# Side-chain replacements in a nanobody against a flavin reductase-like protein

The target is a flavin reductase-like domain-containing protein from Chloroflexota: MPVSAEMLRQAMRNWTTGVSVVTSCANGVCHGMTVNSFTSVSLDPPLVTVTLNRNTRTQALVAQSGVFGVTILREGQEAISKRFAGHSTEAVDRLAGLETFHLVTGVPLLKDGLVALDCRVVYEYPLPNSVLYIAEVLAIQSGEPGQPLVYHNRTYHKLVR

The starting binder is a nanobody (VHH): QVQLVESGGGLVQAGGSLRLSCAASRRIDDDYVMAWFRQAPGKEREFVAKIWWIDGGTTYGDSVKGRFTISRDKGKNTVYLQMDSLKPEDTAVYYCAALRVGRSARYAEYYKYWGQGTQVTVSS

The two are predicted to dock like this:
Amino acid sequence: MPVSAEMLRQAMRNWTTGVSVVTSCANGVCHGMTVNSFTSVSLDPPLVTVTLNRNTRTQALVAQSGVFGVTILREGQEAISKRFAGHSTEAVDRLAGLETFHLVTGVPLLKDGLVALDCRVVYEYPLPNSVLYIAEVLAIQSGEPGQPLVYHNRTYHKLVR
Amino acid sequence: QVQLVESGGGLVQAGGSLRLSCAASRRIDDDYVMAWFRQAPGKEREFVAKIWWIDGGTTYGDSVKGRFTISRDKGKNTVYLQMDSLKPEDTAVYYCAALRVGRSARYAEYYKYWGQGTQVTVSS
């Protein structure tokens, strides 16, 4: 029997991840979304990947600008993660009221995460419902040392010791 | 080797419309991106629009979004650019280009297959 979407969703609940927020801008419009598809795929050249659903505003901005930022969240930032995890058709500005900064691409990066990565897309692969992006990391800024925000089985956790 | 031939350029008054066509000499495989670029005198080639051949997904350059529409007819091996609300700043040679899916479609330096271009002139 072929694997259903629900079977795969349930299986992937066993996979533990950190939590990141992907941000992008085009034409002065900026947006972001929480992702768990972020990973490192090469150190030299420095490449990372994210997969973004096509029905999201963030994916549209990445497609248009060719750049994105990644902020890896720290323990205690569950509210940030939830804020960027929703998909809303209303004109809700997820970035409003949050402190951000820029490195080289002009994309806003969230302050107070564990680390921020500023990225330029070098590969893009269309999938049926998403686009897989591979990007060169142009700049990195580390935040204060700390523990990660952890995601497992639809809930947030923290590392013990 | 794909040959690309643009047509439909010409002189048009500001506010007017033109439709460009780009015919490919061979069947375009689903793993291709087709794109339009333009080049005004003394400037670098500027990304205008792209379309994924497999599913018709599109992206537009900032200066043309909302005014231009890229489309395709797979049966005719043809990509189109509908240009509405034309401005004198749209005056350029328009190029059709093809790229196998992989590298980002917005950067002209990744494309190896280009048409010879068609002139669009928008008078004020």
């Amino acid at each position: 029997m072929p694997v259903s979407a629900e079977m795969l969703r349930q299986a992937m609940r066993n996979w533990t991840t950190g939590v990141s927020v992907v941000t992008s801008c085009a034409n002065g419009v900026c947006h972001g979304m929480t992702v768990n598809s972020f990973t490192s795929v090469s150190l030299d050249p420095p490449l990372v990947t994210v997969t973004l659903n096509r029905n999201t505003r963030t994916q549209a901005l990445v497609a248009q600008s060719g750049v994105f930022g990644v902020t890896i969240l720290r323990e205690g930032q569950e509210a940030i993660s939830k804020r960027f995890a929703g998909h809303s058709t209303e004109a809700v500005d997820r970035l409003a009221g949050l402190e951000t900064f820029h490195l080289v691409t002009g994309v806003p990066l969230l302050k107070d995460g564990l680390v921020a990565l500023d990225c330029r897309v070098v590969y893009e692969y269309p999938l049926p419902n998403s686009v897989l992006y591979i990007a060169e990391v142009l700049a990195i800024q580390s935040g204060e040392p700390g523990q990660p925000l952890v995601y497992h089985n639809r809930t947030y956790h923290k590392l013990v010791r | 080797q794909v040959q690309l031939v643009e047509s439909g350029g010409g002189l048009v008054q500001a506010g007017g419309s033109l439709r460009l066509s780009c015919a490919a000499s061979r069947r375009i495989d689903d793993d291709y991106v087709m794109a339009w670029f333009r080049q005004a005198p003394g400037k670098e080639r500027e990304f205008v629009a792209k379309i994924w051949w497999i599913d018709g997904g599109t992206t537009y350059g900032d200066s043309v979004k909302g005014r231009f529409t890229i489309s395709r007819d797979k049966g005719k091996n043809t990509v189109y650019l509908q240009m509405d609300s034309l401005k004198p700043e749209d005056t350029a040679v328009y190029y059709c280009a093809a790229l196998r899916v992989g590298r980002s479609a917005r950067y002209a330096e990744y494309y190896k297959y280009w048409g010879q271009g068609t002139q669009v002139t928008v008078s004020s």

Residues are numbered sequentially along each chain, not by an antibody scheme. All structures and binding effects described here are computed, and none is measured.

The site centers on a target strand running from R120 to P126, with V131, the loop residues N27 and R54, and a helical patch at A63 to S65 nearby. The binder's CDR3 lies along the strand, where G102, S104 and A105 form hydrogen bonds through the backbone. CDR2 meets the region around target R54 and P126, and framework residue D62 reaches target N27 and Q64. The starting design is the first running best.

1. The first mutant carries R106Y in CDR3. Binder R106 donates a hydrogen bond to the backbone of target Q64 and rests against S65. Computed binding goes down sharply, and the mutant has no reliable pose. A rigid aromatic ring may be hard to fit beside this helical patch, where a flexible chain can bend into place.

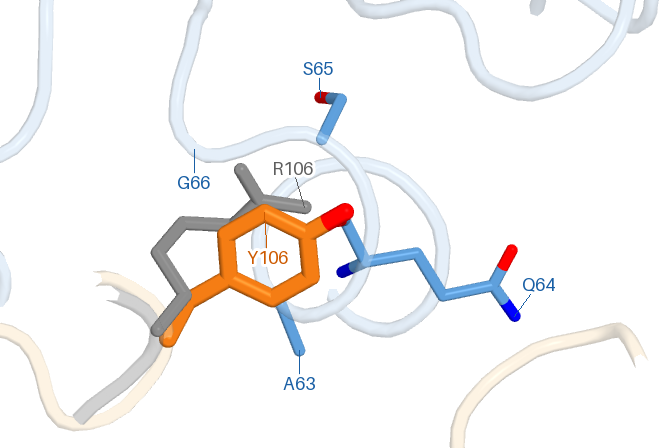
R106Y beside target A63, Q64, S65 and G66, with the old side chain in gray, the new one in orange and target residues in blue. These views use one predicted model apiece and draw its polar contacts as dashes; the description keeps to bonds found in a majority of the models.

2. V101D replaces a CDR3 valine that sits against target Y125 and P126. The mutant is a much poorer predicted binder, and its position on the target is uncertain. Aspartate probably pays to shed water against these largely nonpolar rings, and target E124 nearby could repel it.

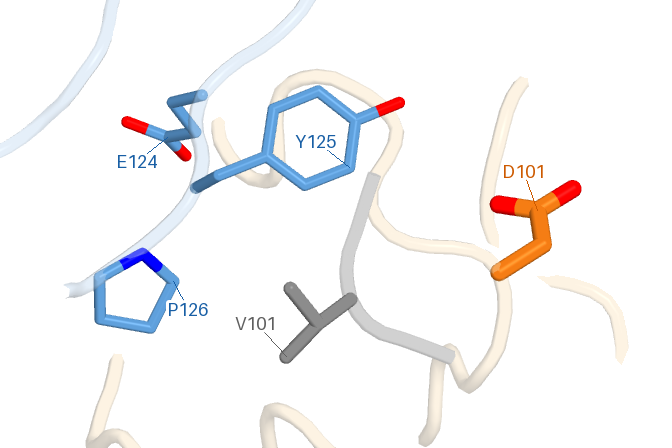
V101D laid onto the earlier design's pose, with target E124, Y125 and P126.

3. In CDR2, binder D55 forms a salt bridge with target R54, and D55S exchanges its carboxylate for a hydroxyl. This mutant underperforms badly in silico, with no dependable binding geometry. Serine stays polar but is shorter and neutral, so the lost charge pair is the likely cause.

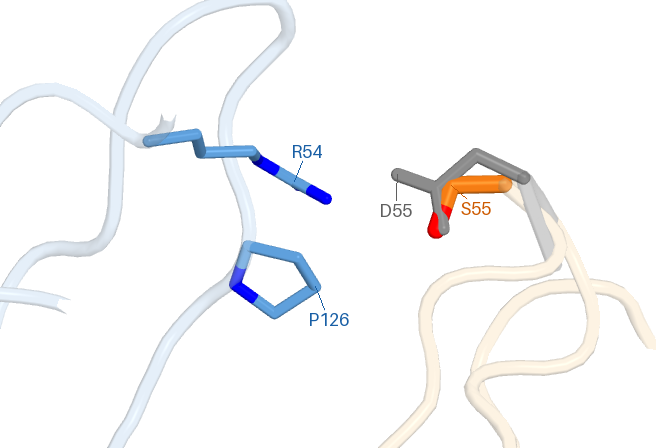
D55S superimposed on the earlier design's pose, near target R54 and P126.

4. R103E reverses the charge of a CDR3 residue that lies against target Y123. It is predicted to bind far worse, and no convincing complex emerges. Arginine can lay its long chain and flat, positive tip on an aromatic ring, which glutamate is unlikely to reproduce.

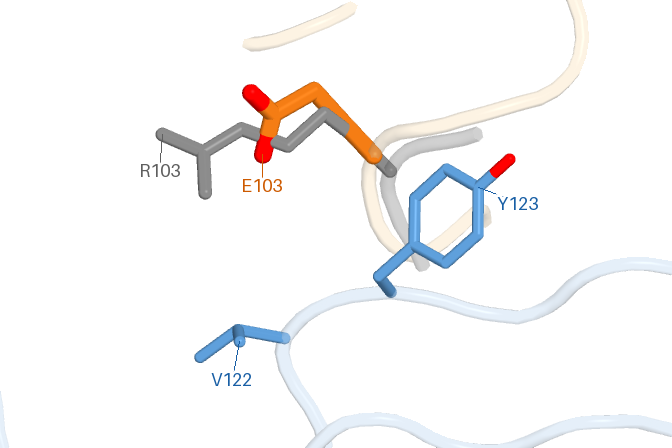
R103E with target V122 and Y123.

5. D55P puts proline in place of the binder aspartate that pairs with target R54. Computed binding falls steeply, and the pose is unresolved. As with serine, the salt bridge is impossible, and proline may also strain CDR2 by restricting its backbone.

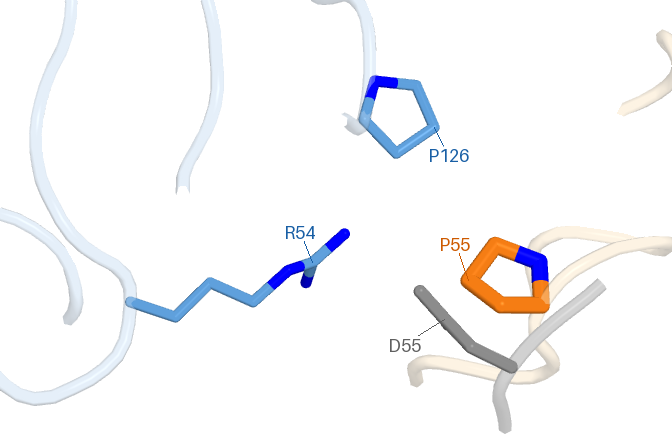
D55P near target R54 and P126.

6. R103I swaps the binder arginine on target Y123 for a branched hydrocarbon. The result is a far poorer predicted binder that cannot be placed with confidence. Since a neutral side chain fares badly too, glutamate's negative charge is probably not the whole explanation, and arginine's reach or positive tip may be what counts.

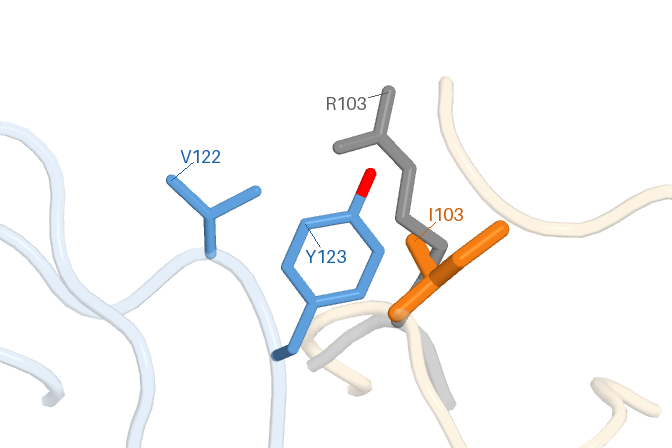
R103I alongside target V122 and Y123.

7. S104V alters a CDR3 serine that touches target V122 and shares a backbone-to-backbone hydrogen bond with it. The mutant outperforms the starting design in silico and becomes the running best. Binder V104 contacts both target V121 and V122, although the backbone hydrogen bond is no longer seen. Valine favors an extended backbone and offers nonpolar surface to the two target valines, either of which could explain the gain.

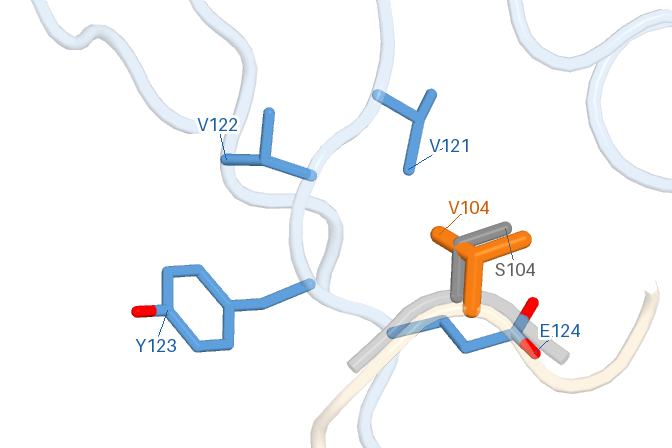
S104V with target V121, V122, Y123 and E124.

8. With V104 in place, A105S adds a hydroxyl to the neighboring binder residue, whose backbone hydrogen-bonds to target E124. This mutant is predicted to bind much worse than the running best and lacks a trustworthy pose. Serine has the same backbone groups, so the earlier contact does not explain the loss. The hydroxyl may crowd the spot or shift the loop.

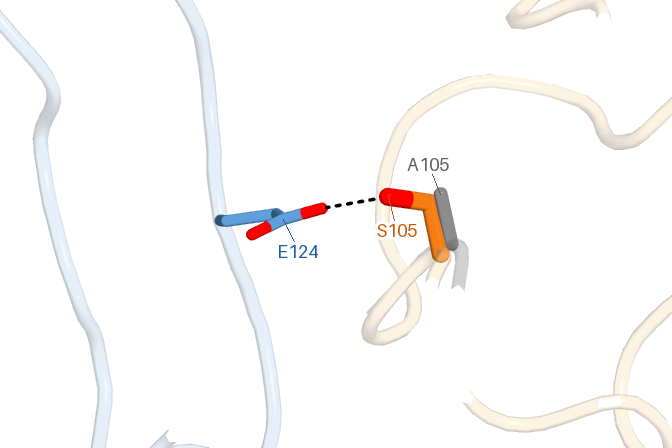
A105S next to target E124.

9. T59S removes a methyl group from a CDR2 threonine that only grazes target A63 and Q64. Computed binding goes down, and threonine stays. Binder S59 keeps a faint contact with A63 alone, suggesting that the methyl helps fill the edge of the interface.

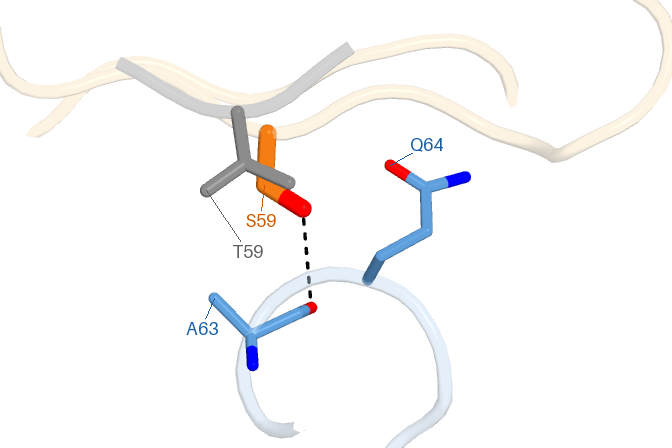
T59S near target A63 and Q64.

10. D55W places a large aromatic side chain at the binder position salt-bridged to target R54. It underperforms the running best by a wide margin in silico, without settling on the target. Tryptophan could in principle stack against arginine, but serine, proline and tryptophan share both the outcome and the absence of a negative charge, which points to the salt bridge.

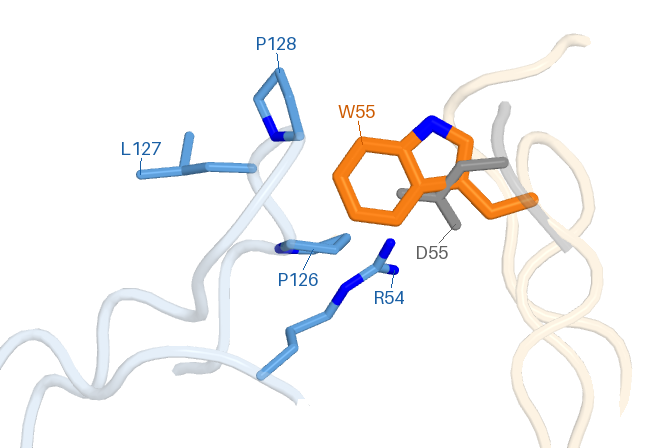
D55W with target R54, P126, L127 and P128.

11. W52Q replaces the CDR2 tryptophan that spans target R54, E124, P126 and V131. Predicted binding is far worse, and the model offers no firm placement. A slim, polar glutamine probably cannot cover the surface that the broad indole ring buries.

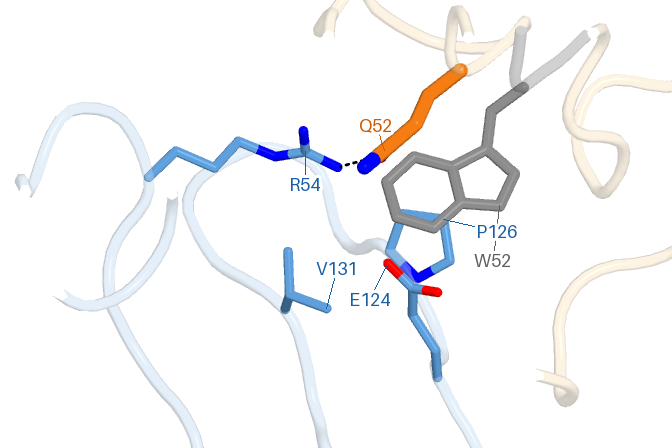
W52Q among target R54, E124, P126 and V131.

12. R106L replaces the CDR3 arginine, which in the running best only brushes target Q64. The mutant is a better predicted binder, and L106 is carried forward with V104. The leucine lightly touches target A63 through G66. Elsewhere, binder T59 settles against target A63 and V104 reaches Y123, while hydrogen bonds from the binder Y60 backbone to target Q64 and from binder D62 to target N27 disappear. A compact, nonpolar side chain may let the binder seat better here than tyrosine does, though tyrosine was tried before S104V.

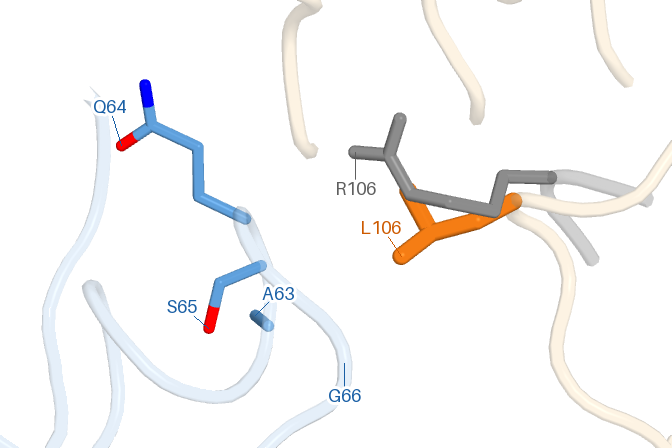
R106L beside target A63, Q64, S65 and G66.

13. R103F sets an aromatic ring where the binder arginine meets target Y123. Computed binding drops far below that of the running best. Binder F103 does not take up the contact with Y123 and merely skims target E124. Acidic, aliphatic and aromatic replacements all lose heavily, which suggests a need for arginine's combination of length and charge.

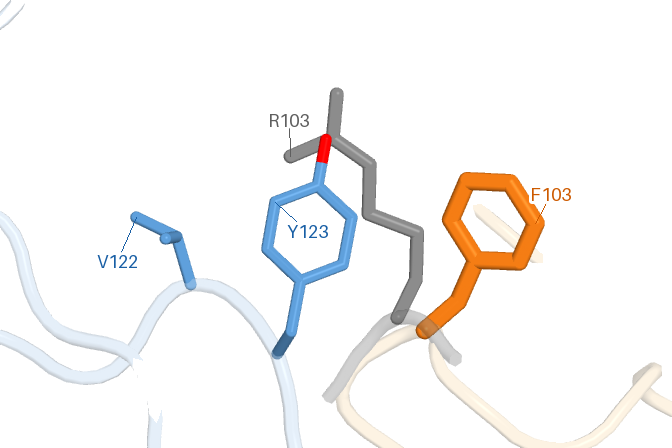
R103F with target V122 and Y123.

14. V33T changes a CDR1 valine that makes no lasting contact with the target. The mutant is predicted to bind better and takes over as the running best, keeping V104 and L106. Binder T33 also stays off the target, but K65 in the binder framework gains a hydrogen bond to target Q64. Binder V104 recovers its backbone hydrogen bond with target V122 and trades contact with Y123 for E124. The effect appears indirect, perhaps because a hydroxyl on a valine-sized side chain adjusts how the loops sit.

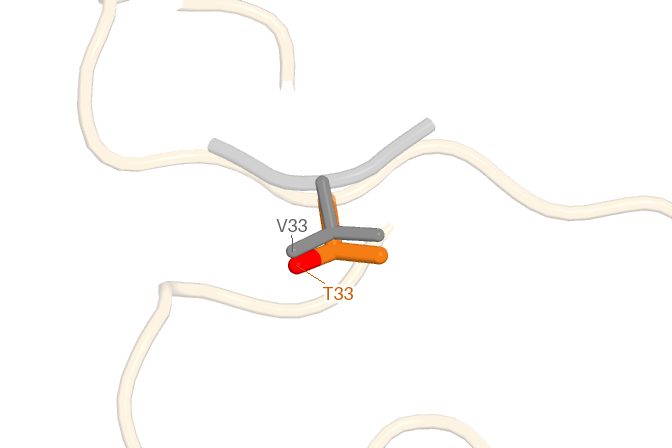
V33T, with no target residue close enough to be drawn.

15. K112D reverses the charge of a CDR3 lysine that has no persistent contact with the target. Computed binding is essentially unchanged, so the running best keeps its lysine. Binder D112 makes no regular contact either, and the position is probably too far from the target for its charge to matter.

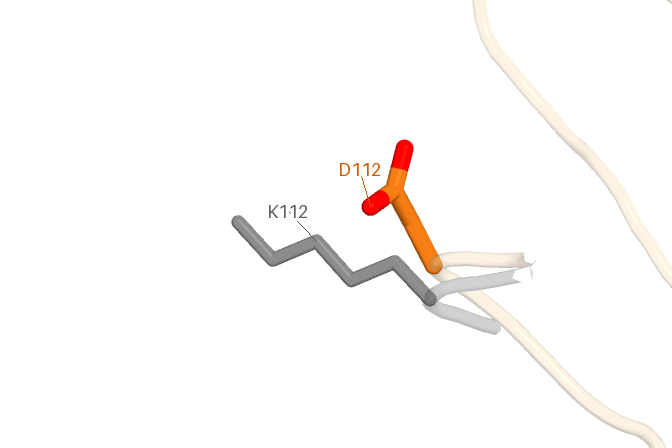
K112D, with no target residue within drawing range.

The best design overall is mutant 14, which combines V33T, S104V and R106L. It is a far better predicted binder than the starting design, although confidence in its modelled interface is only moderate.

Its sequence is: QVQLVESGGGLVQAGGSLRLSCAASRRIDDDYTMAWFRQAPGKEREFVAKIWWIDGGTTYGDSVKGRFTISRDKGKNTVYLQMDSLKPEDTAVYYCAALRVGRVALYAEYYKYWGQGTQVTVSS

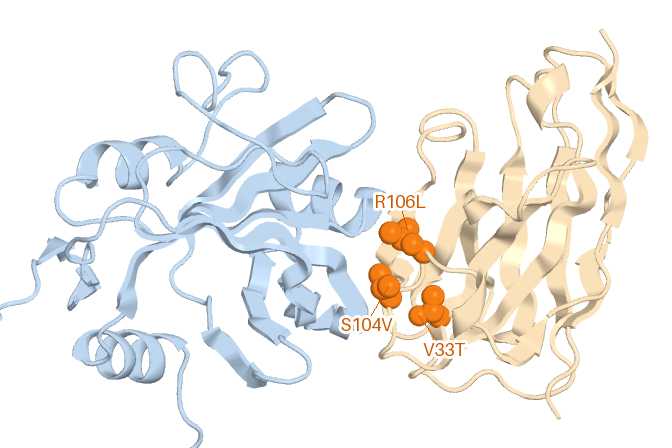
The whole final complex, with the target in pale blue, the binder in pale orange and the side chains that differ from the start as orange spheres.

Against this target, the predictions favor a CDR3 that follows the exposed strand, hydrogen-bonding through the backbone of binder G102 and A105 to target E124 and of V104 to V122. Along that stretch, they favor a nonpolar residue at binder position 101 against target P126, arginine at 103 against Y123, valine at 104 against V121 and V122, and a small alanine at 105. In CDR2, the preference is for tryptophan at 52 to cover the patch between target R54 and V131, and for an acidic residue at 55 to pair with R54.

Near target A63 to G66, the models prefer leucine at binder position 106 and threonine at 59, with framework D62 and K65 hydrogen-bonding to target Q64. Threonine at binder position 33 appears to help from behind the interface, while charge at 112 seems unimportant. The predictions argue against removing the charge at 55, shrinking W52 or T59, replacing R103, or introducing aspartate at 101, serine at 105 or tyrosine at 106.